# Mutating a minibinder against a bacterial UmuDC operon-like protein

The target is a bacterial UmuDC operon-like protein.

Target sequence: MISSEGPEGTLRLDEVTLGFQPKPGCFALQVRGDSMKNAGIFSGDTVVVEPNASPRENQIVAALIDGECTLKRLVRVKGRYFLKAENPSYPELHPRADLVIQGVVRAVIRRLD

Starting minibinder: MARAERDGVIIIIVEDEDEDSDIRREYLFILPGEDPYRAVEEFIRRVPRRYADEVREALEEALRAQ

This is the structural model for those sequences.
């Protein structure tokens, strides 16, 4: 089942809709803007995040930057891990060691209307 | 703002009014059997601090509606 429309819509998370069984602590974020567009995540999308203390290279993560939650890709550059946007307009690399990872994106839900 | 919806699962929703944020909404899902107070306190750590009291109030309202 896909989440309903509107700001107060019903979001239903189940194994059939997600392709996996959500764990306790899973949360969702509705995306604003285009910082992840090259990962196929667009403004208005909802992403489902699974808490994970040990994300792997090339996963998309939710991280806190200056007290605000944001989405980044975990990348390895010259043997060190960084977080980056998936948009050339946002070239800045954030060292992984400086940031708190909230979890790993496991699903993207997009309404097509 | 923060609000909660109930359908066997408690859902708390925070809409971030800062247009420069790349997250418009954050959703917390509290499954049956979870400790709702612990779940909310963990959630509050990842939303802007100005919403913390609203999130706590939303949980209390959801629990009273049982």
């Amino acid at each position: 089942m896909i989440s309903s429309e509107g700001p107060e819509g019903t979001l239903r998370l189940d194994e059939v809709t997600l392709g996996f069984q959500p764990k306790p602590g899973c949360f969702a974020l509705q995306v604003r803007g285009d910082s992840m567009k090259n990962a196929g995540i667009f403004s208005g999308d909802t992403v489902v995040v699974e808490p994970n203390a040990s994300p792997r290279e090339n996963q998309i993560v939710a991280a806190l930057i200056d007290g605000e939650c944001t989405l980044k890709r975990l990348v390895r550059v010259k043997g060190r891990y960084f977080l980056k946007a998936e948009n050339p307009s946002y070239p800045e690399l954030h060292p992984r060691a400086d940031l708190v990872i909230q979890g790993v994106v496991r699903a993207v839900i997009r309404r097509l209307d | 703002m923060a609000r909660a919806e109930r359908d066997g699962v408690i859902i708390i929703i925070v809409e971030d009014e800062d247009e420069d944020s790349d997250i418009r909404r954050e959703y917390l899902f509290i499954l049956p059997g979870e400790d709702p107070y612990r779940a909310v306190e963990e959630f509050i750590r990842r939303v802007p601090r100005r919403y913390a009291d609203e999130v706590r109030e939303a949980l209390e309202e959801a629990l009273r509606a049982q």

All structures and mutational effects described here come from computational prediction, not from measurement.

Design 1. The starting binder, our first reference, receives E19P+L31Y. E19 only grazes target R32, and L31 grazes target P24. The pair is computed to be favorable and is kept. P19 remains peripheral, while Y31 packs against target L13 and hydrogen-bonds to its backbone. That contact may explain the gain, although proline could also stiffen its loop.

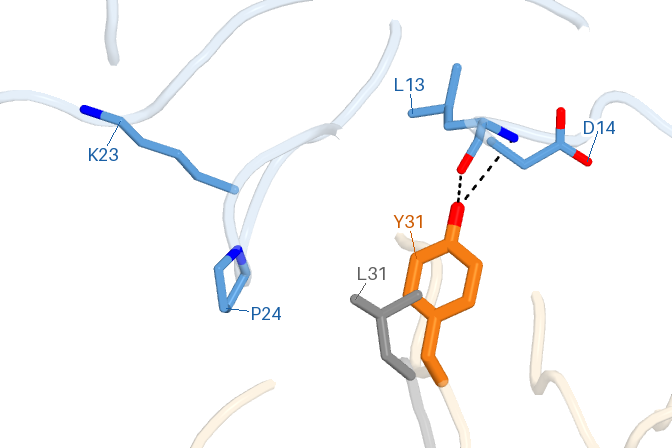
L31Y near target L13 and P24, with the old side chain gray, the new one orange and target residues blue. Dashes in these pictures mark polar contacts in a single prediction; the discussion ignores those that don't recur across predictions.

Design 2. In Y27W+R50I, Y27 lies in the binder's third strand, pairing backbones with and packing against target A28, while R50 forms a salt bridge with target E68. The result is a far poorer predicted binder, with no reliable pose. Crowding by tryptophan or loss of the positive charge could be responsible.

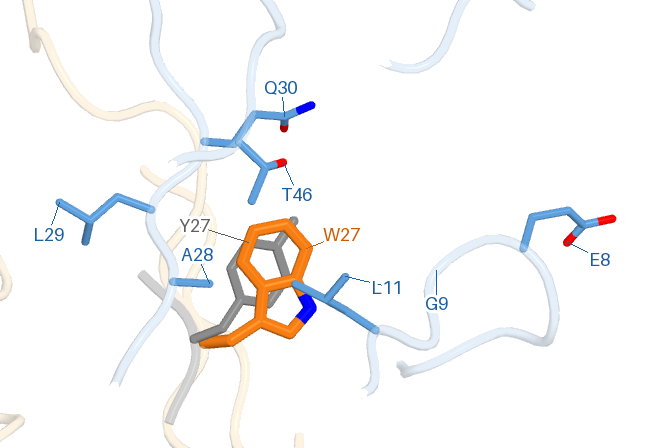
Y27W near target L11, A28 and T46.

Design 3. V9I+I11V alters second-strand residues that make no stable target contact. Predicted binding is essentially unchanged, and the reference stays. I9 just reaches target R12 and V11 holds no contact, so these conservative swaps seem to add little.

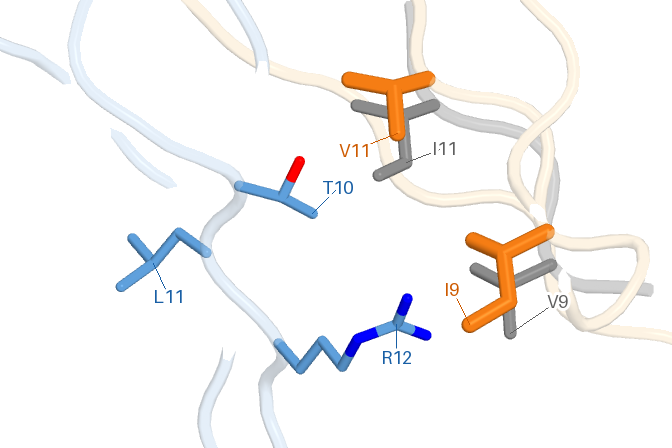
V9I and I11V near target T10, L11 and R12.

Design 4. V14I+R50Y changes a noncontacting strand residue and the arginine paired with target E68. It is predicted to impair binding. Neither new residue engages the target, and binder D22 loses a hydrogen bond to the target L71 backbone. A neutral ring cannot replace the salt bridge, which plausibly accounts for the decline.

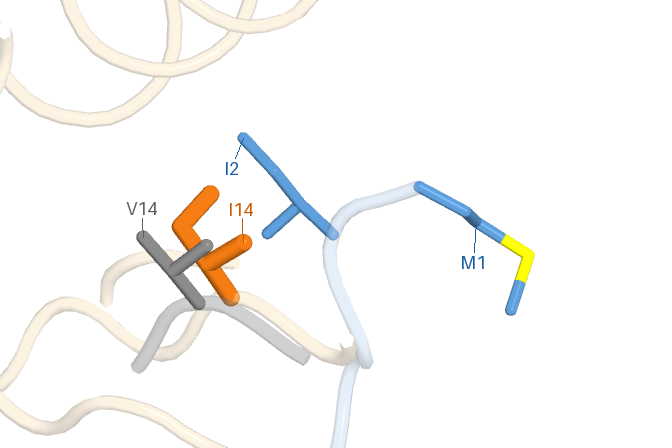
V14I with target M1 and I2.

Design 5. D7N+E54M removes acidic groups from a loop and the second helix, neither in steady contact with the target. The combination is computed to be unfavorable. The new residues make no lasting contacts either, so the interface offers no explanation.

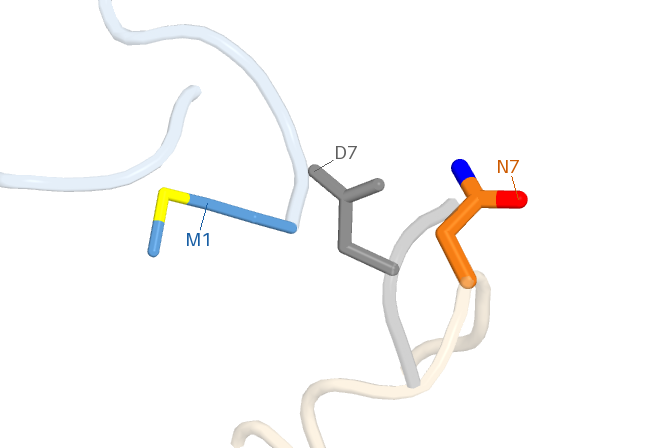
D7N near target M1, with the old binder superimposed on the new pose.

Design 6. R6I+S21V replaces loop residues: R6 brushes target R12, and the S21 backbone hydrogen-bonds to target R32. Predicted binding is greatly impaired. V21 keeps that bond, but I6 has no stable contact and binder D22 loses its bond to target L71. Branched hydrophobic residues may distort these loops, though the contacts hardly explain so large an effect.

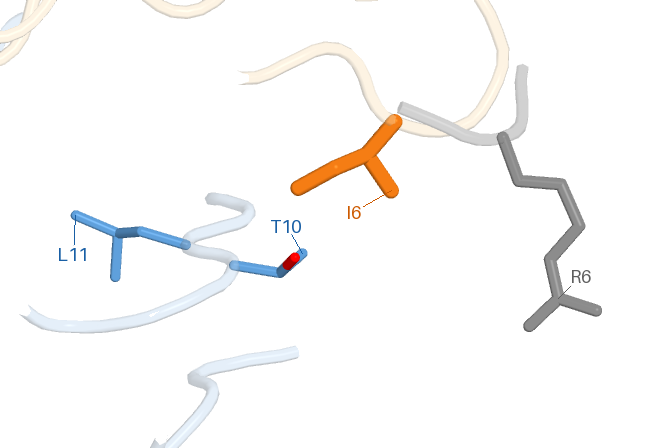
R6I near target T10 and L11.

Design 7. R3K+I23Q alters R3, which hydrogen-bonds to target T10, and I23, which packs against target L29, C69 and T70. This is a much poorer predicted binder, and its pose is uncertain. Putting a polar amide on a largely hydrophobic patch is a likely cause, but R3K may contribute.

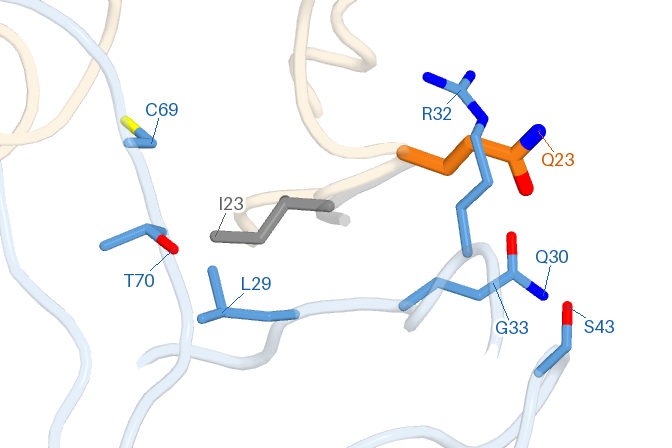
I23Q near target L29, C69 and T70, with the variant superimposed on the earlier design's pose.

Design 8. I11Q+D22E pairs a noncontacting strand position with a well-connected loop position. D22 pairs backbones with target R32, hydrogen-bonds to S35, T70 and L71, and forms a salt bridge with K72. The mutations are predicted to improve binding, and this design becomes the reference. The pose shifts: Q11 packs on target T10 and L11 and bonds to the L11 backbone, while binder F29 gains packing on target F27 and A28. E22 retains the bonds to R32, S35 and T70 only, and binder R50 loses its salt bridge. The new packing may outweigh these losses.

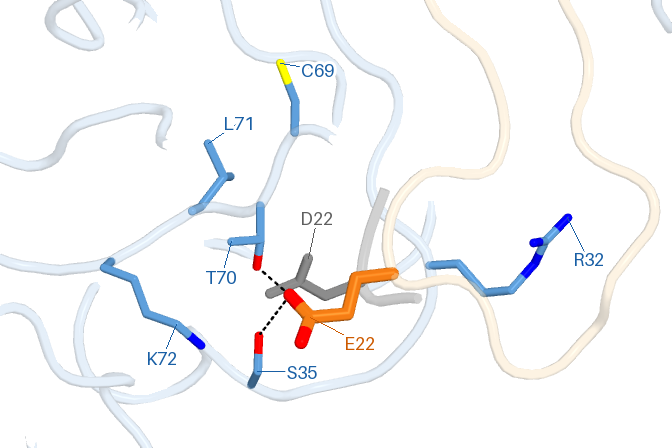
D22E near target R32, S35, T70 and K72.

Design 9. E26A+F29W changes the third strand, where E26 rests against target L29 and F29 covers target L11, L13, F27 and A28. The pair is computed to be strongly favorable and is carried forward. W29 covers the same residues, A26 barely reaches the target, and binder Y27 gains packing on target T46. The larger ring may fill the hydrophobic patch better, and alanine removes a charge beside a leucine; their contributions cannot be separated.

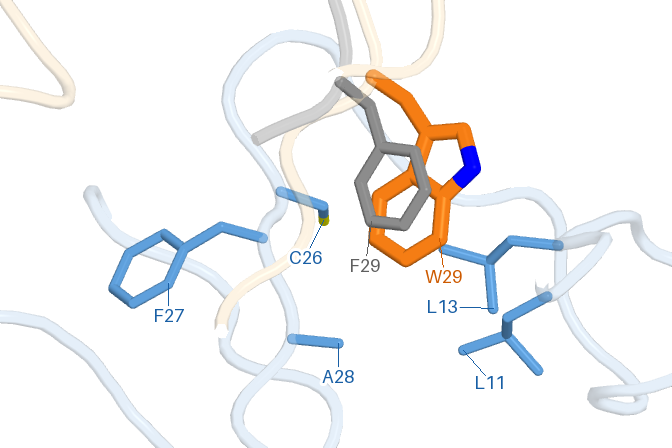
F29W against target L11, L13, F27 and A28.

Design 10. In I23Y+F43I, I23 packs on target L29 and C69, and F43, in the first helix, packs on target F27. A far poorer predicted binder results. Y23 preserves its contacts, but I43 no longer reaches F27, and binder R46 loses its hydrogen bond to target N52. Lost aromatic packing or tyrosine's bulk could unsettle the fit.

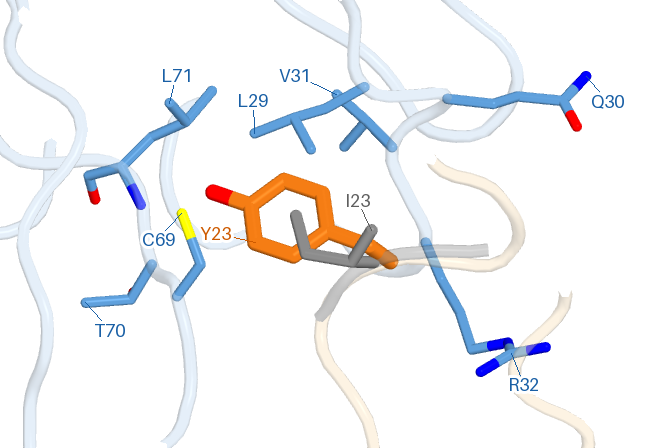
I23Y near target L29, R32 and C69.

Design 11. V47H+R50N replaces V47, which grazes target L64, and R50, again bridged to target E68 in this reference. The computed effect is strongly unfavorable. H47 packs on target F27, but N50 makes no steady contact. Every R50 replacement so far accompanies a decline, suggesting that the charge matters, although none is tested alone.

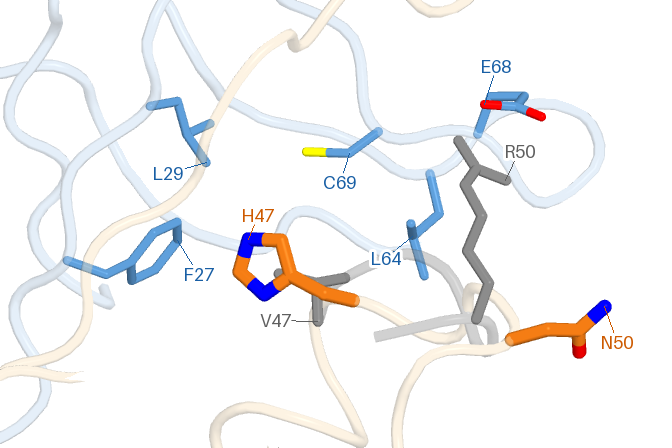
V47H and R50N near target F27, L64 and E68.

Design 12. Y31N+R46K alters Y31, now only skimming target L13 and P22, and R46, which packs on target F27, P51 and Q102 and hydrogen-bonds to N52. The pair is computed to be neutral and is not kept. N31 loses contact, while K46 preserves the packing without the hydrogen bond. The long side chain thus appears more important than that bond.

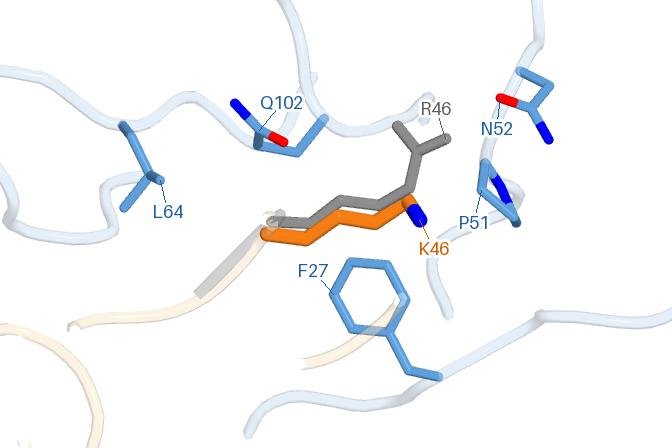
R46K near target F27, P51, N52 and Q102.

Design 13. Y31K+P48F changes the same peripheral tyrosine and a loop proline that packs on target C69. Binding is predicted to weaken. K31 grazes target Q21 and P22, and F48 finds no stable contact. Since position 31 tolerates asparagine, losing the compact, rigid proline is the likelier cause, though lysine's charge is not excluded.

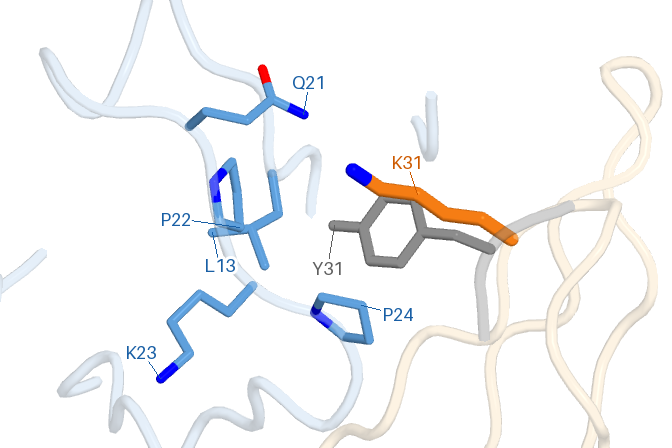
Y31K near target L13, Q21 and P22.

Design 14. R6G+D16S replaces R6, now without steady contact, and D16, whose backbone hydrogen-bonds to target R32. This is a poorer predicted binder. G6 makes no contact, and both S16 and binder I23 lose their bonds to R32. The acidic side chain may help hold this arginine in place, though glycine could also loosen its own loop.

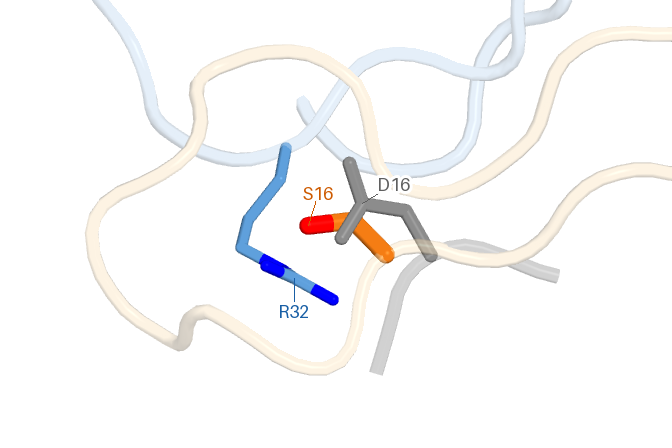
D16S beside target R32.

Design 15. R24Q+Y31M alters the lightly engaged Y31 and R24, which pairs backbones with target Q30 and packs on Q30 and the like-charged R32. Predicted binding hardly moves, so the reference stands. Q24 retains the pairing and packing and hydrogen-bonds to R32, while M31 grazes target L13. Relieving the apparent repulsion brings no evident benefit.

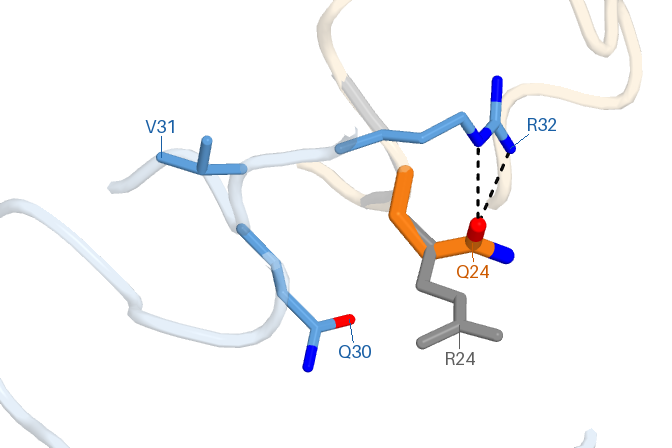
R24Q near target Q30 and R32.

Design 16. S21Q+W29K replaces S21, bonded through its backbone to target R32, and W29, on the target's hydrophobic patch. The mutations are predicted to impair binding. Q21 keeps its bond and adds packing on target E68, but K29 barely reaches target L11. A flexible, charged side chain is probably a poor substitute for the broad ring.

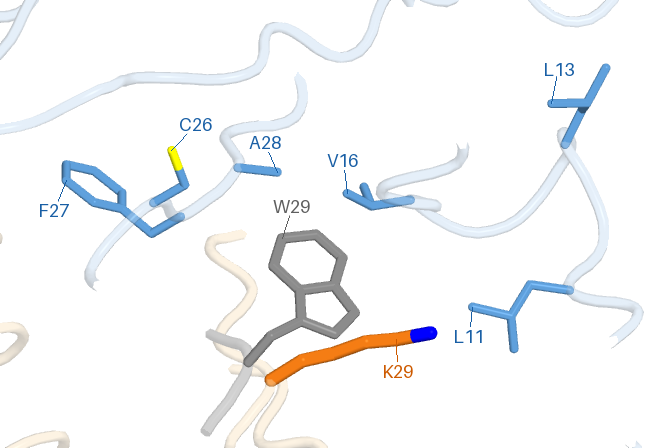
W29K near target L11, L13, F27 and A28.

Design 17. R24Q+Y27M revisits the arginine beside target R32 and changes Y27, which pairs with target A28 and packs on L11, A28 and T46. The computed effect is neutral, leaving the reference in place. Q24 again bonds to R32, and M27 keeps the backbone pairing while packing on target A28 and L29. An aromatic ring seems unnecessary here.

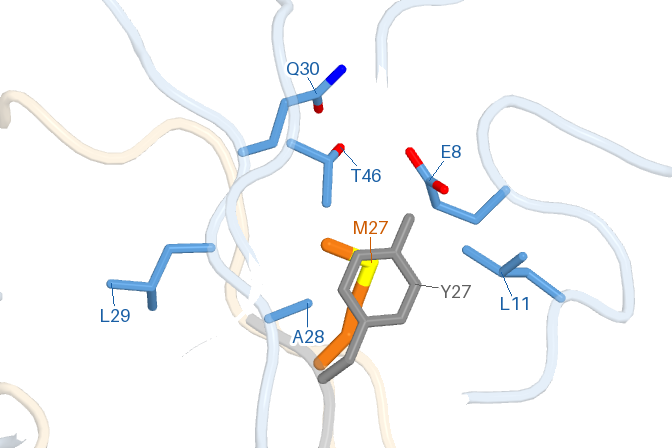
Y27M near target L11, A28, L29 and T46.

The best overall is design 9, a far better predicted binder than the start, with a confidently modelled interface. It carries E19P+L31Y, I11Q+D22E and E26A+F29W.

Final sequence: MARAERDGVIQIIVEDEDPDSEIRRAYLWIYPGEDPYRAVEEFIRRVPRRYADEVREALEEALRAQ

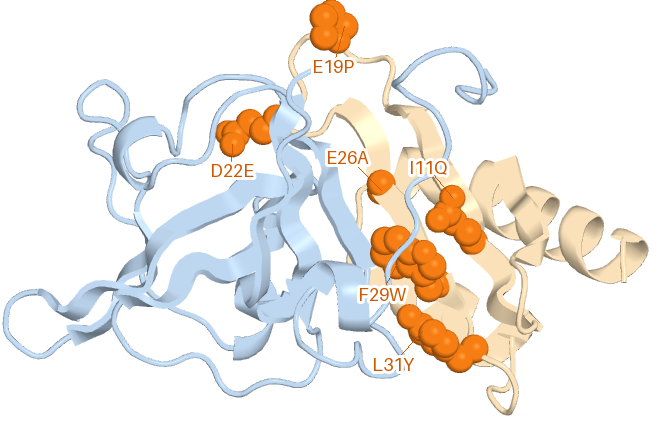
The final complex, with the target pale blue, the binder pale orange and side chains that differ from the start as orange spheres.

The predictions favor a binder whose strand, at positions 24 to 27, pairs with the target backbone at Q30 and A28. Around it they favor a large aromatic at 29 over target L11, L13 and F27, isoleucine at 23 against target L29 and C69, and phenylalanine at 43 on target F27. Binder residues 16 to 23 supply backbone bonds to target R32, with acidic residues favored at 16 and 22, the latter bonding to target S35 and T70. Position 46 suits a long basic side chain, 48 a proline, and 50 an arginine facing target E68.

Binder positions 24 and 31 appear permissive, and 27 accepts methionine. Because the mutations come in pairs, individual assignments remain inferences, but the predictions argue against lysine at 29, glutamine or tyrosine at 23, tryptophan at 27, disturbing the loops at 6 and 21, and removing the charge at 50.